# Substitutions in a minibinder against the tail terminator of Propionicimonas paludicola

Target sequence: MTILHLHGGVRALMPAGVTHHLGQAPDDAEAPWLVSSFERQETEISEASLPLSFTDALTVTIAALTEDQANFILDQVCESLIGTRVEVEGWQVGAIQPPSVRGPYAAGLKATDTDLKYQVIRATFPFTVSR

Starting binder: SSEQAKELKELYKKINQLINEYFRTKDPKRQKELIDEIIKLNKEYNSKLDVFIKTSSSDKNLRKRFEDANFLFGRFLAYAAKQQ

The predicted pose of the binder on its target:
């Protein structure tokens, strides 16, 4: 199983016009930027104890200078992801579903500054993967 | 070519810097100046992108990145026009 190739394929759907950091942004990253991460939320198991399907989620964290910029970037991410199926050999990948969204909310730029400089959105996009 | 790619990367950075300034300023006069400059640079970006596509047929990944950026610039300009 090539989960790294699956996650790489989904991540490649992200719009290229915004700086994209894997896992976390550097402490001195200049907004706007995106961070992506994955989690496996559910596993459906057969009677033979073999995995039948997974519900995975892509979480996109958007850091922007203003609420308007954060929402603009969210719109672009949603247009690229929602309804798209990644083709990965050996897997059936469901269309990426609309996200659950938190934000925009204010967050600090770095540990020594005020907490209220960046506007942050977190959007979580579920999709199914089966064999 | 690498020279054409370098020129596109420089334009990409400059356009993004102006877009960031657009979102930071609340002055409508400055916003319009930024939109006009972004339109000018995006026109130059499109011209150089056309040359890059015609001369760099083997680098499909880099071409897609430049094309995706251009699409985002167009989406920004459409958004900004509605705000004016």
């Amino acid at each position: 199983m090539t989960i790294l190739h699956l996650h790489g394929g989904v991540r490649a759907l992200m719009p290229a016009g915004v700086t994209h950091h894997l896992g976390q942004a550097p402490d001195d990253a200049e907004a706007p930027w995106l961070v992506s991460s994955f989690e496996r939320q559910e596993t459906e198991i057969s009677e033979a104890s073999l995995p039948l399907s997974f519900t995975d989620a892509l979480t996109v964290t958007i850091a922007a200078l203003t609420e308007d910029q954060a929402n603009f970037i969210l719109d672009q991410v949603c247009e690229s992801l929602i309804g798209t199926r990644v083709e990965v050999e050996g897997w059936q990948v469901g269309a990426i579903q609309p996200p659950s969204v938190r934000g925009p909310y204010a967050a600090g730029l770095k540990a020594t500054d005020t907490d209220l400089k960046y506007q942050v959105i977190r959007a979580t996009f579920p999709f199914t993967v089966s064999r | 070519s690498s020279e054409q790619a370098k020129e596109l990367k420089e334009l990409y950075k400059k356009i993004n810097q102006l877009i960031n300034e657009y979102f930071r300023t609340k002055d409508p006069k400055r916003q319009k100046e930024l939109i006009d400059e972004i339109i000018k640079l995006n026109k130059e970006y499109n011209s150089k992108l056309d040359v890059f596509i015609k001369t760099s047929s083997s680098d499909k990944n880099l071409r897609k990145r430049f094309e995706d950026a251009n699409f985002l610039f167009g989406r920004f300009l459409a958004y900004a026009a509605k705000q004016q």

All structures and binding changes described here are computational predictions, not laboratory measurements.

## The face against target Q69 and F72

The first variant carries N20L and F76E. In the starting binder, which is the initial baseline, N20 on helix 1 lies against target L65 and hydrogen-bonds to target Q69, while F76 on helix 3 rests on target F72. The variant is predicted to bind far more weakly, with no reliable bound arrangement. Leucine cannot keep the hydrogen bond and glutamate brings charge to an aromatic contact, so either could be responsible.

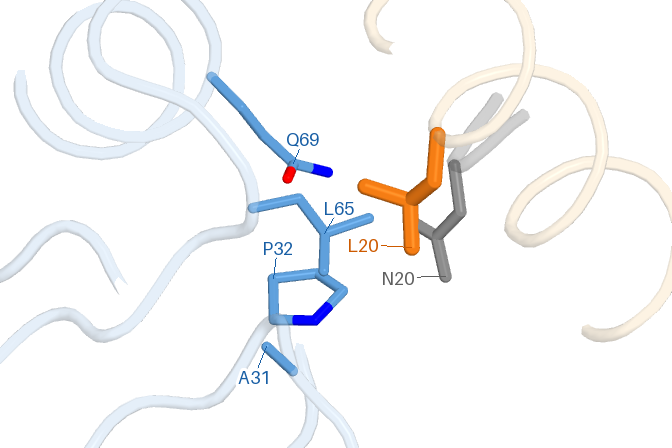
N20L overlaid on the baseline pose near target L65 and Q69, with the old side chain in gray, the new one in orange and target residues in blue. Throughout, dashed lines are the polar contacts of just the one model drawn; only those that persist from model to model count as bonds in the text.

N20V and F76V replace the same partners of target L65, Q69 and F72. The modelled interface binds far worse, and its geometry is uncertain. Avoiding a charge is evidently not enough: valine also lacks the asparagine amide and has much less reach than phenylalanine.

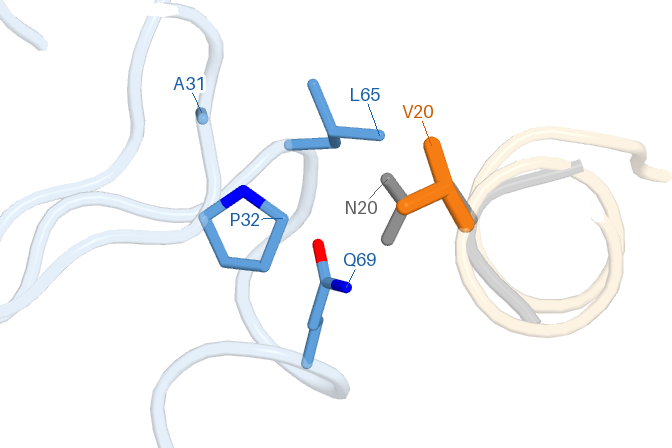
N20V overlaid on the baseline pose near target L65 and Q69.

L72W changes a helix 3 leucine that contacts target G17, F72 and Q76. This variant is predicted to bind much more strongly and becomes the baseline. Tryptophan keeps those contacts and adds target P15 and V18, probably because its broad ring better fills the space between the target's loop and helix. Binder Y12 also shifts its hydrogen bond from the backbone of target G17 to that of A16, and binder R75 gains one to target Q76.

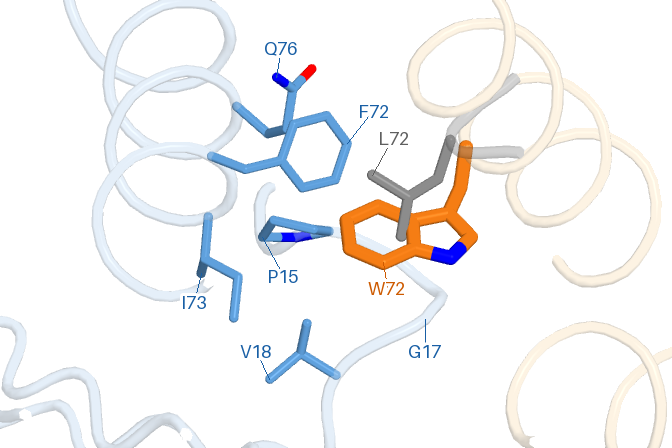
L72W among target P15, G17, V18, F72 and Q76.

F23Y and Y79N alter two binder aromatics: F23 lies across target D68, Q69 and F72, and Y79 leans on target F72. The pair greatly weakens the predicted interaction, leaving no dependable pose. The added hydroxyl at 23 may be hard to accommodate, or the ring at 79 may be missed.

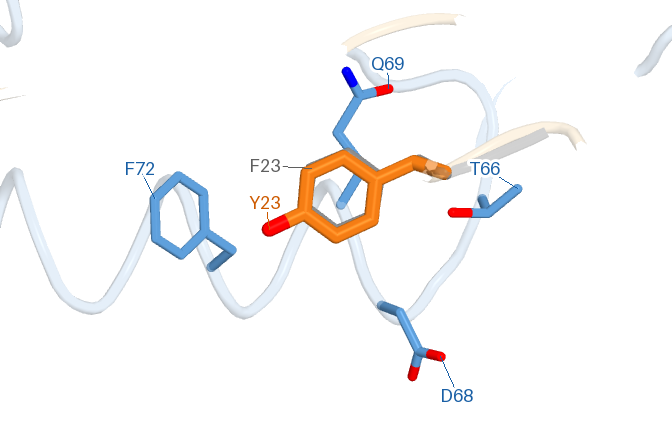
F23Y overlaid on the baseline pose beside target D68, Q69 and F72.

F23L changes only the binder ring that spans target D68, Q69 and F72. Computationally, the variant compares very unfavorably with the baseline and cannot be placed with confidence. Since leucine is also hydrophobic, the position probably needs the size and flat shape of phenylalanine.

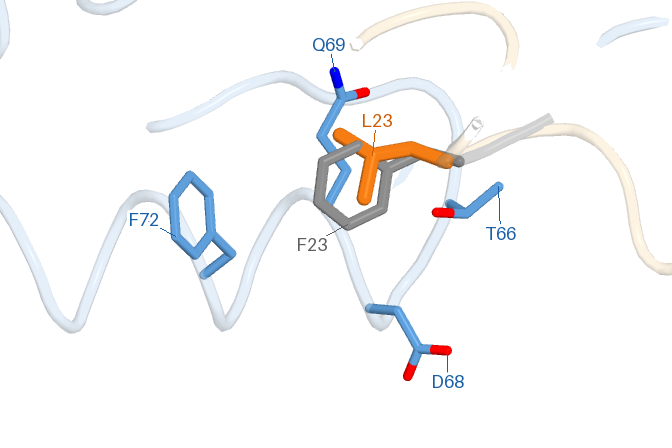
F23L overlaid on the baseline pose beside target D68, Q69 and F72.

The next variant combines N16D, F23Y, R75Y and F76L. Binder N16 grazes target G17, while F23 and F76 both meet target F72. Binder R75 contacts and hydrogen-bonds to target Q76 and forms a salt bridge with target E79. The predicted grip loosens sharply, and no convincing complex emerges. Tyrosine cannot supply the salt bridge and two aromatic contacts are altered, but the effects cannot be separated.

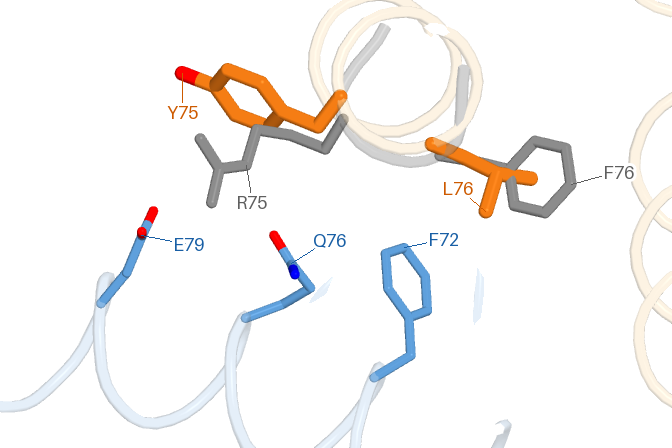
R75Y and F76L overlaid on the baseline pose near target F72, Q76 and E79.

## The target loop at A16 and the helix at E79

Y12F, D68R, W72M and L77I are introduced together. Binder Y12 contacts target A16 and G17 and hydrogen-bonds to the A16 backbone, and binder D68 only brushes A16. Binder W72 bridges the target's loop and helix, whereas L77 has no persistent contact. Much weaker binding is expected, and the baseline stands.

Binder F12 keeps the loop contacts without the hydrogen bond, and R68 gains hydrogen bonds to the backbone of target A12 and M14. Binder M72 retains only target F72, I77 remains out of contact, and R75 loses its hydrogen bond to target Q76. The shrunken contact at 72 is the likeliest cause, and the new backbone bonds do not rescue the variant.

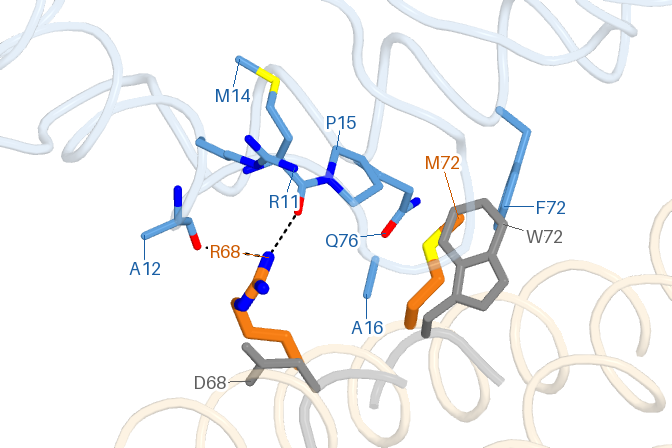
W72M and D68R with target A12, M14, P15, A16, F72 and Q76.

R75Q and Q83R replace the binder arginine that engages target Q76 and E79 and a glutamine with no lasting target contact. The modelled interface binds better, and both substitutions enter the baseline. Binder Q75 hydrogen-bonds to both target residues and still lies against Q76, while R83 makes no regular contact. The salt bridge thus appears dispensable, perhaps because a shorter amide fits this polar pair well, although neither substitution is tested alone.

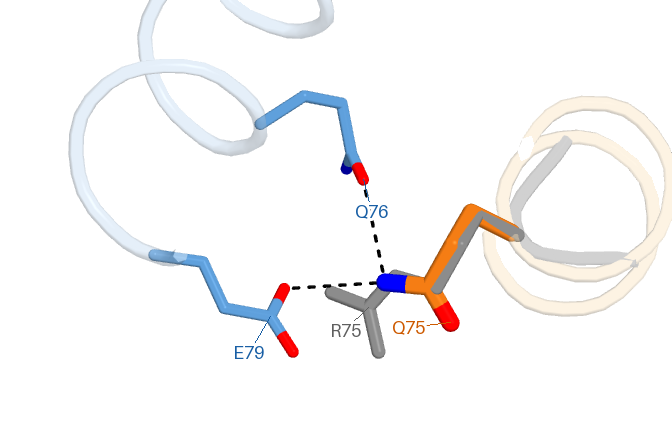
R75Q beside target Q76 and E79.

Q75F and Y79R replace that binder amide, bonded to target Q76 and E79, and the tyrosine on target F72. The variant is predicted to bind much less strongly than the baseline and has no trustworthy pose. Phenylalanine cannot make the glutamine's hydrogen bonds, and arginine may be a poor substitute for a ring against target F72.

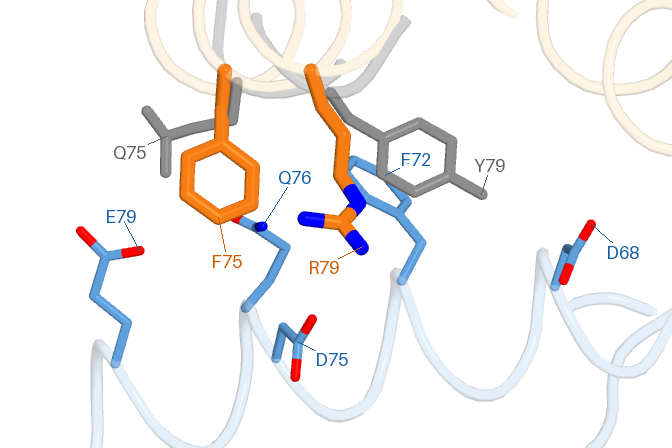
Q75F and Y79R overlaid on the baseline pose near target F72, Q76 and E79.

N16D and D68N exchange amide and acid at binder positions that lightly touch target G17 and A16, respectively. Together they greatly weaken the computed interaction. Both new residues remain marginal contacts, but binder Y12 loses its packing against target G17, Q75 its hydrogen bond to target E79, and F76 its contact with target F72. An acid at 16 may sit badly near the loop's backbone carbonyls, though the local contacts do not explain such widespread changes.

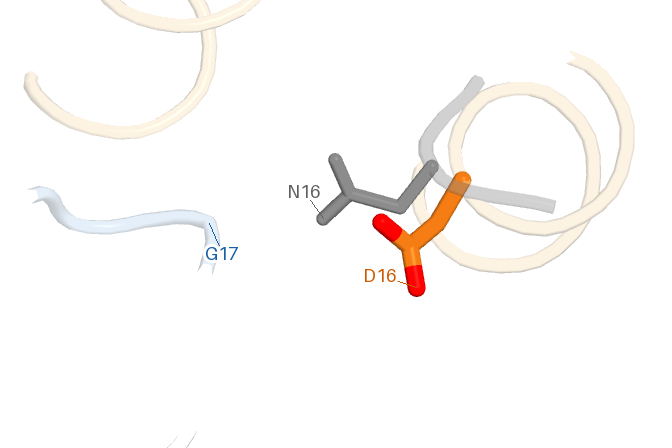
N16D next to target G17.

D50S changes a helix 2 residue with no stable target contact, and W72L replaces the binder ring touching target P15, G17, V18, F72 and Q76. In the prediction, this binder compares very poorly with the baseline and finds no well-defined placement. Reversing the earlier tryptophan gain is the probable cause. However, the starting binder has a defined pose with leucine here, so D50S or the intervening substitutions may contribute.

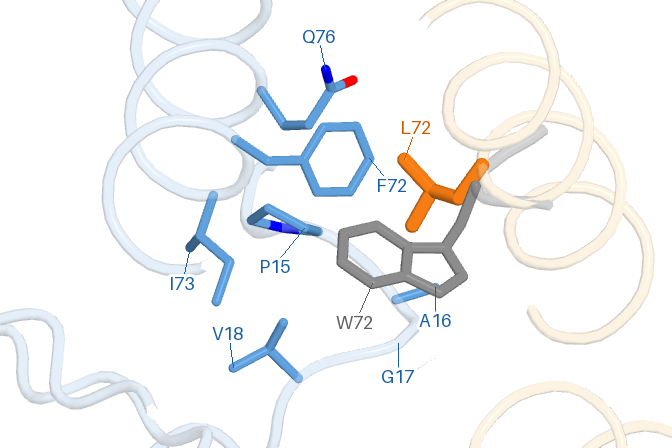
W72L overlaid on the baseline pose among target P15, G17, V18, F72 and Q76.

## Aromatic side chains along the target helix

F23S and A69Y change the binder ring on target D68, Q69 and F72 and an alanine that skims target A16. The modelled grip loosens greatly, with no reliable pose. Serine removes most of the side chain at 23, consistent with the leucine result, and tyrosine at 69 could also crowd the target loop.

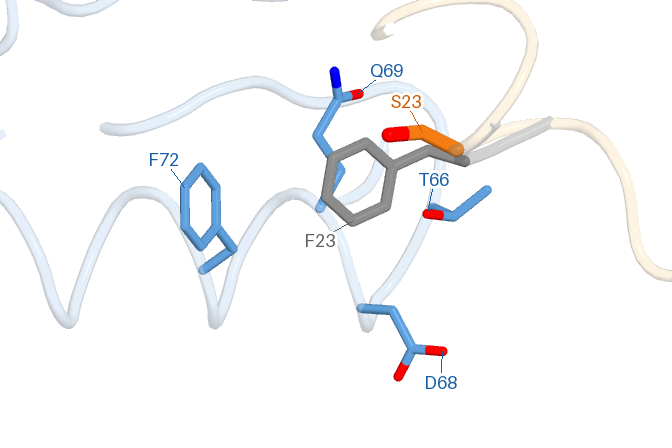
F23S overlaid on the baseline pose beside target D68, Q69 and F72.

F71M and Y79S replace binder rings that brush target E79 and rest on target F72, respectively. The variant is expected to bind far more weakly, and its position on the target is unresolved. Asparagine, arginine and serine at binder 79 all accompany large losses, which suggests that the ring matters, although each comes with another substitution.

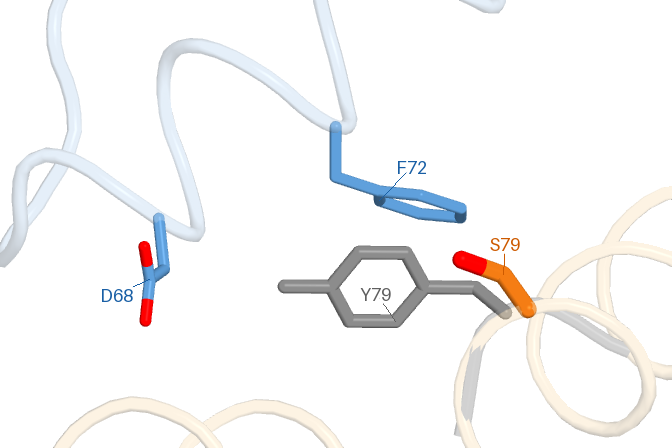
Y79S overlaid on the baseline pose near target D68 and F72.

## The edges of the site

K6R, Y12F, Q31K and F71Y form the next variant. Binder K6 and Q31 have no sustained target contact, Y12 touches target G17 and hydrogen-bonds to the A16 backbone, and F71 just reaches target E79. The interface is predicted to bind better, and all four substitutions are carried forward.

Binder Y71 now hydrogen-bonds to target E79, F12 lies against target A16 and G17, and R6 and K31 remain out of contact. The new hydroxyl's bond to the carboxylate is a plausible source of the gain, but it is not isolated. The hydroxyl at 12 appears unnecessary, so Y12F probably did not drive the earlier loss seen alongside W72M.

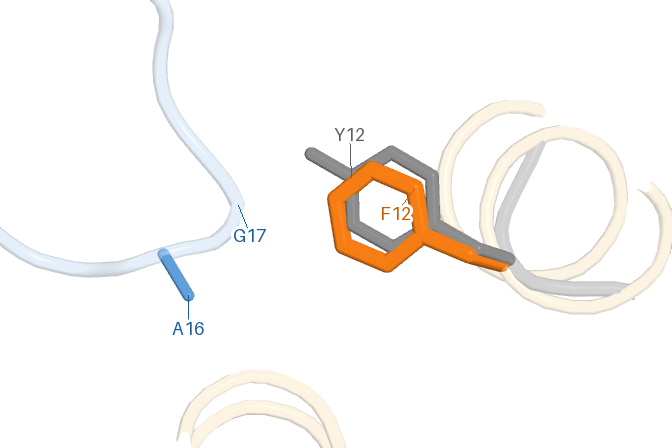
Y12F against target A16 and G17.

F12H and A69N replace the binder ring on target A16 and G17 and the alanine at the fringe of target A16. The variant is computed to bind less strongly than the baseline, which is retained. Binder H12 only grazes the two loop residues, and N69 adds no substantial contact. A smaller, more polar ring probably covers this loop less well, though A69N may share responsibility.

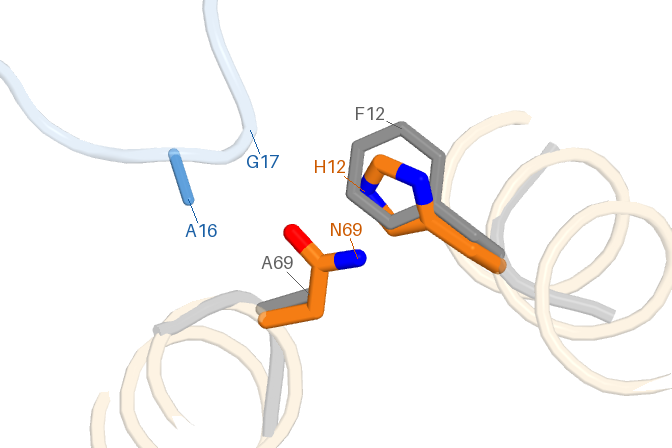
F12H and A69N near target A16 and G17.

D68N and R83H change a binder aspartate in slight contact with target A16 and an arginine with no consistent partner. They leave the predicted interaction about the same, and neither is adopted. Binder N68 still only brushes target A16, and H83 stays out of contact. This tolerance points to N16D in the earlier N16D/D68N loss and to R75Q in the R75Q/Q83R gain, although the backgrounds differ.

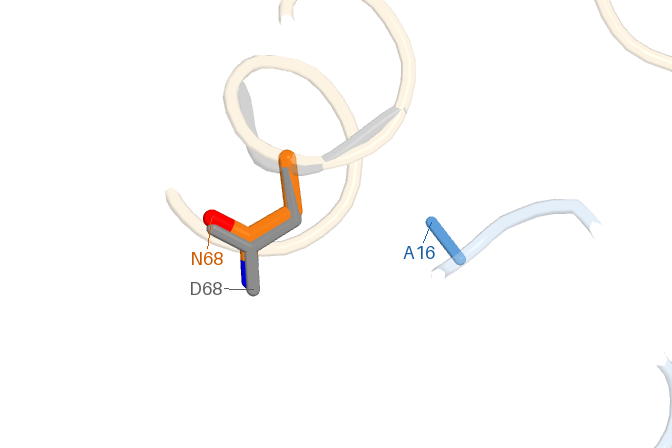
D68N next to target A16.

## The interface as a whole

The best design carries K6R, Y12F, Q31K, F71Y, L72W, R75Q and Q83R. It has a confidently modelled interface and is predicted to bind far better than the starting binder.

Final binder: SSEQARELKELFKKINQLINEYFRTKDPKRKKELIDEIIKLNKEYNSKLDVFIKTSSSDKNLRKRFEDANYWFGQFLAYAAKRQ

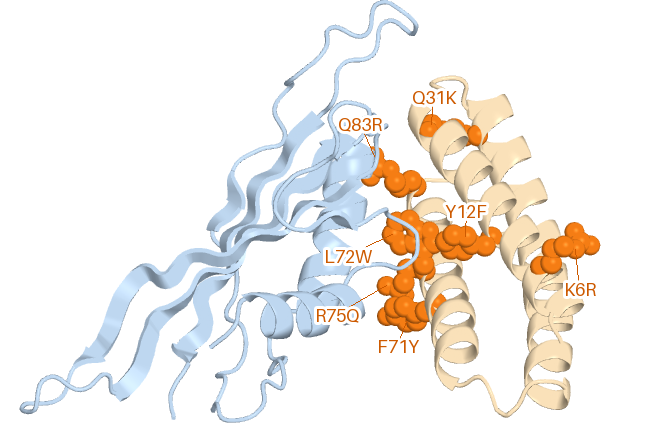
The final complex, with the target in pale blue, the binder in pale orange and side chains that differ from the start as orange spheres.

The predictions favor a cluster of binder aromatics around target F72. The clearest evidence, from single substitutions, supports tryptophan at 72, which also reaches the target's P15–V18 loop, and phenylalanine at 23. Combined substitutions support keeping binder F76 and Y79, along with a phenyl ring at 12 over target A16 and G17.

Around this cluster, the favored binder uses neutral hydrogen-bonding groups. Its N16 bonds to the backbone of target G17, N20 to target Q69, Y71 to target E79, and Q75 to target Q76 and E79. Binder N20 and R24 also cover target L65, although position 24 is untested. The predictions argue against shrinking the central rings or replacing them with polar or charged side chains. More tentatively, they disfavor an acid at binder 16 and nonpolar residues at 20 or 75, while 68 and 83 appear to tolerate some change.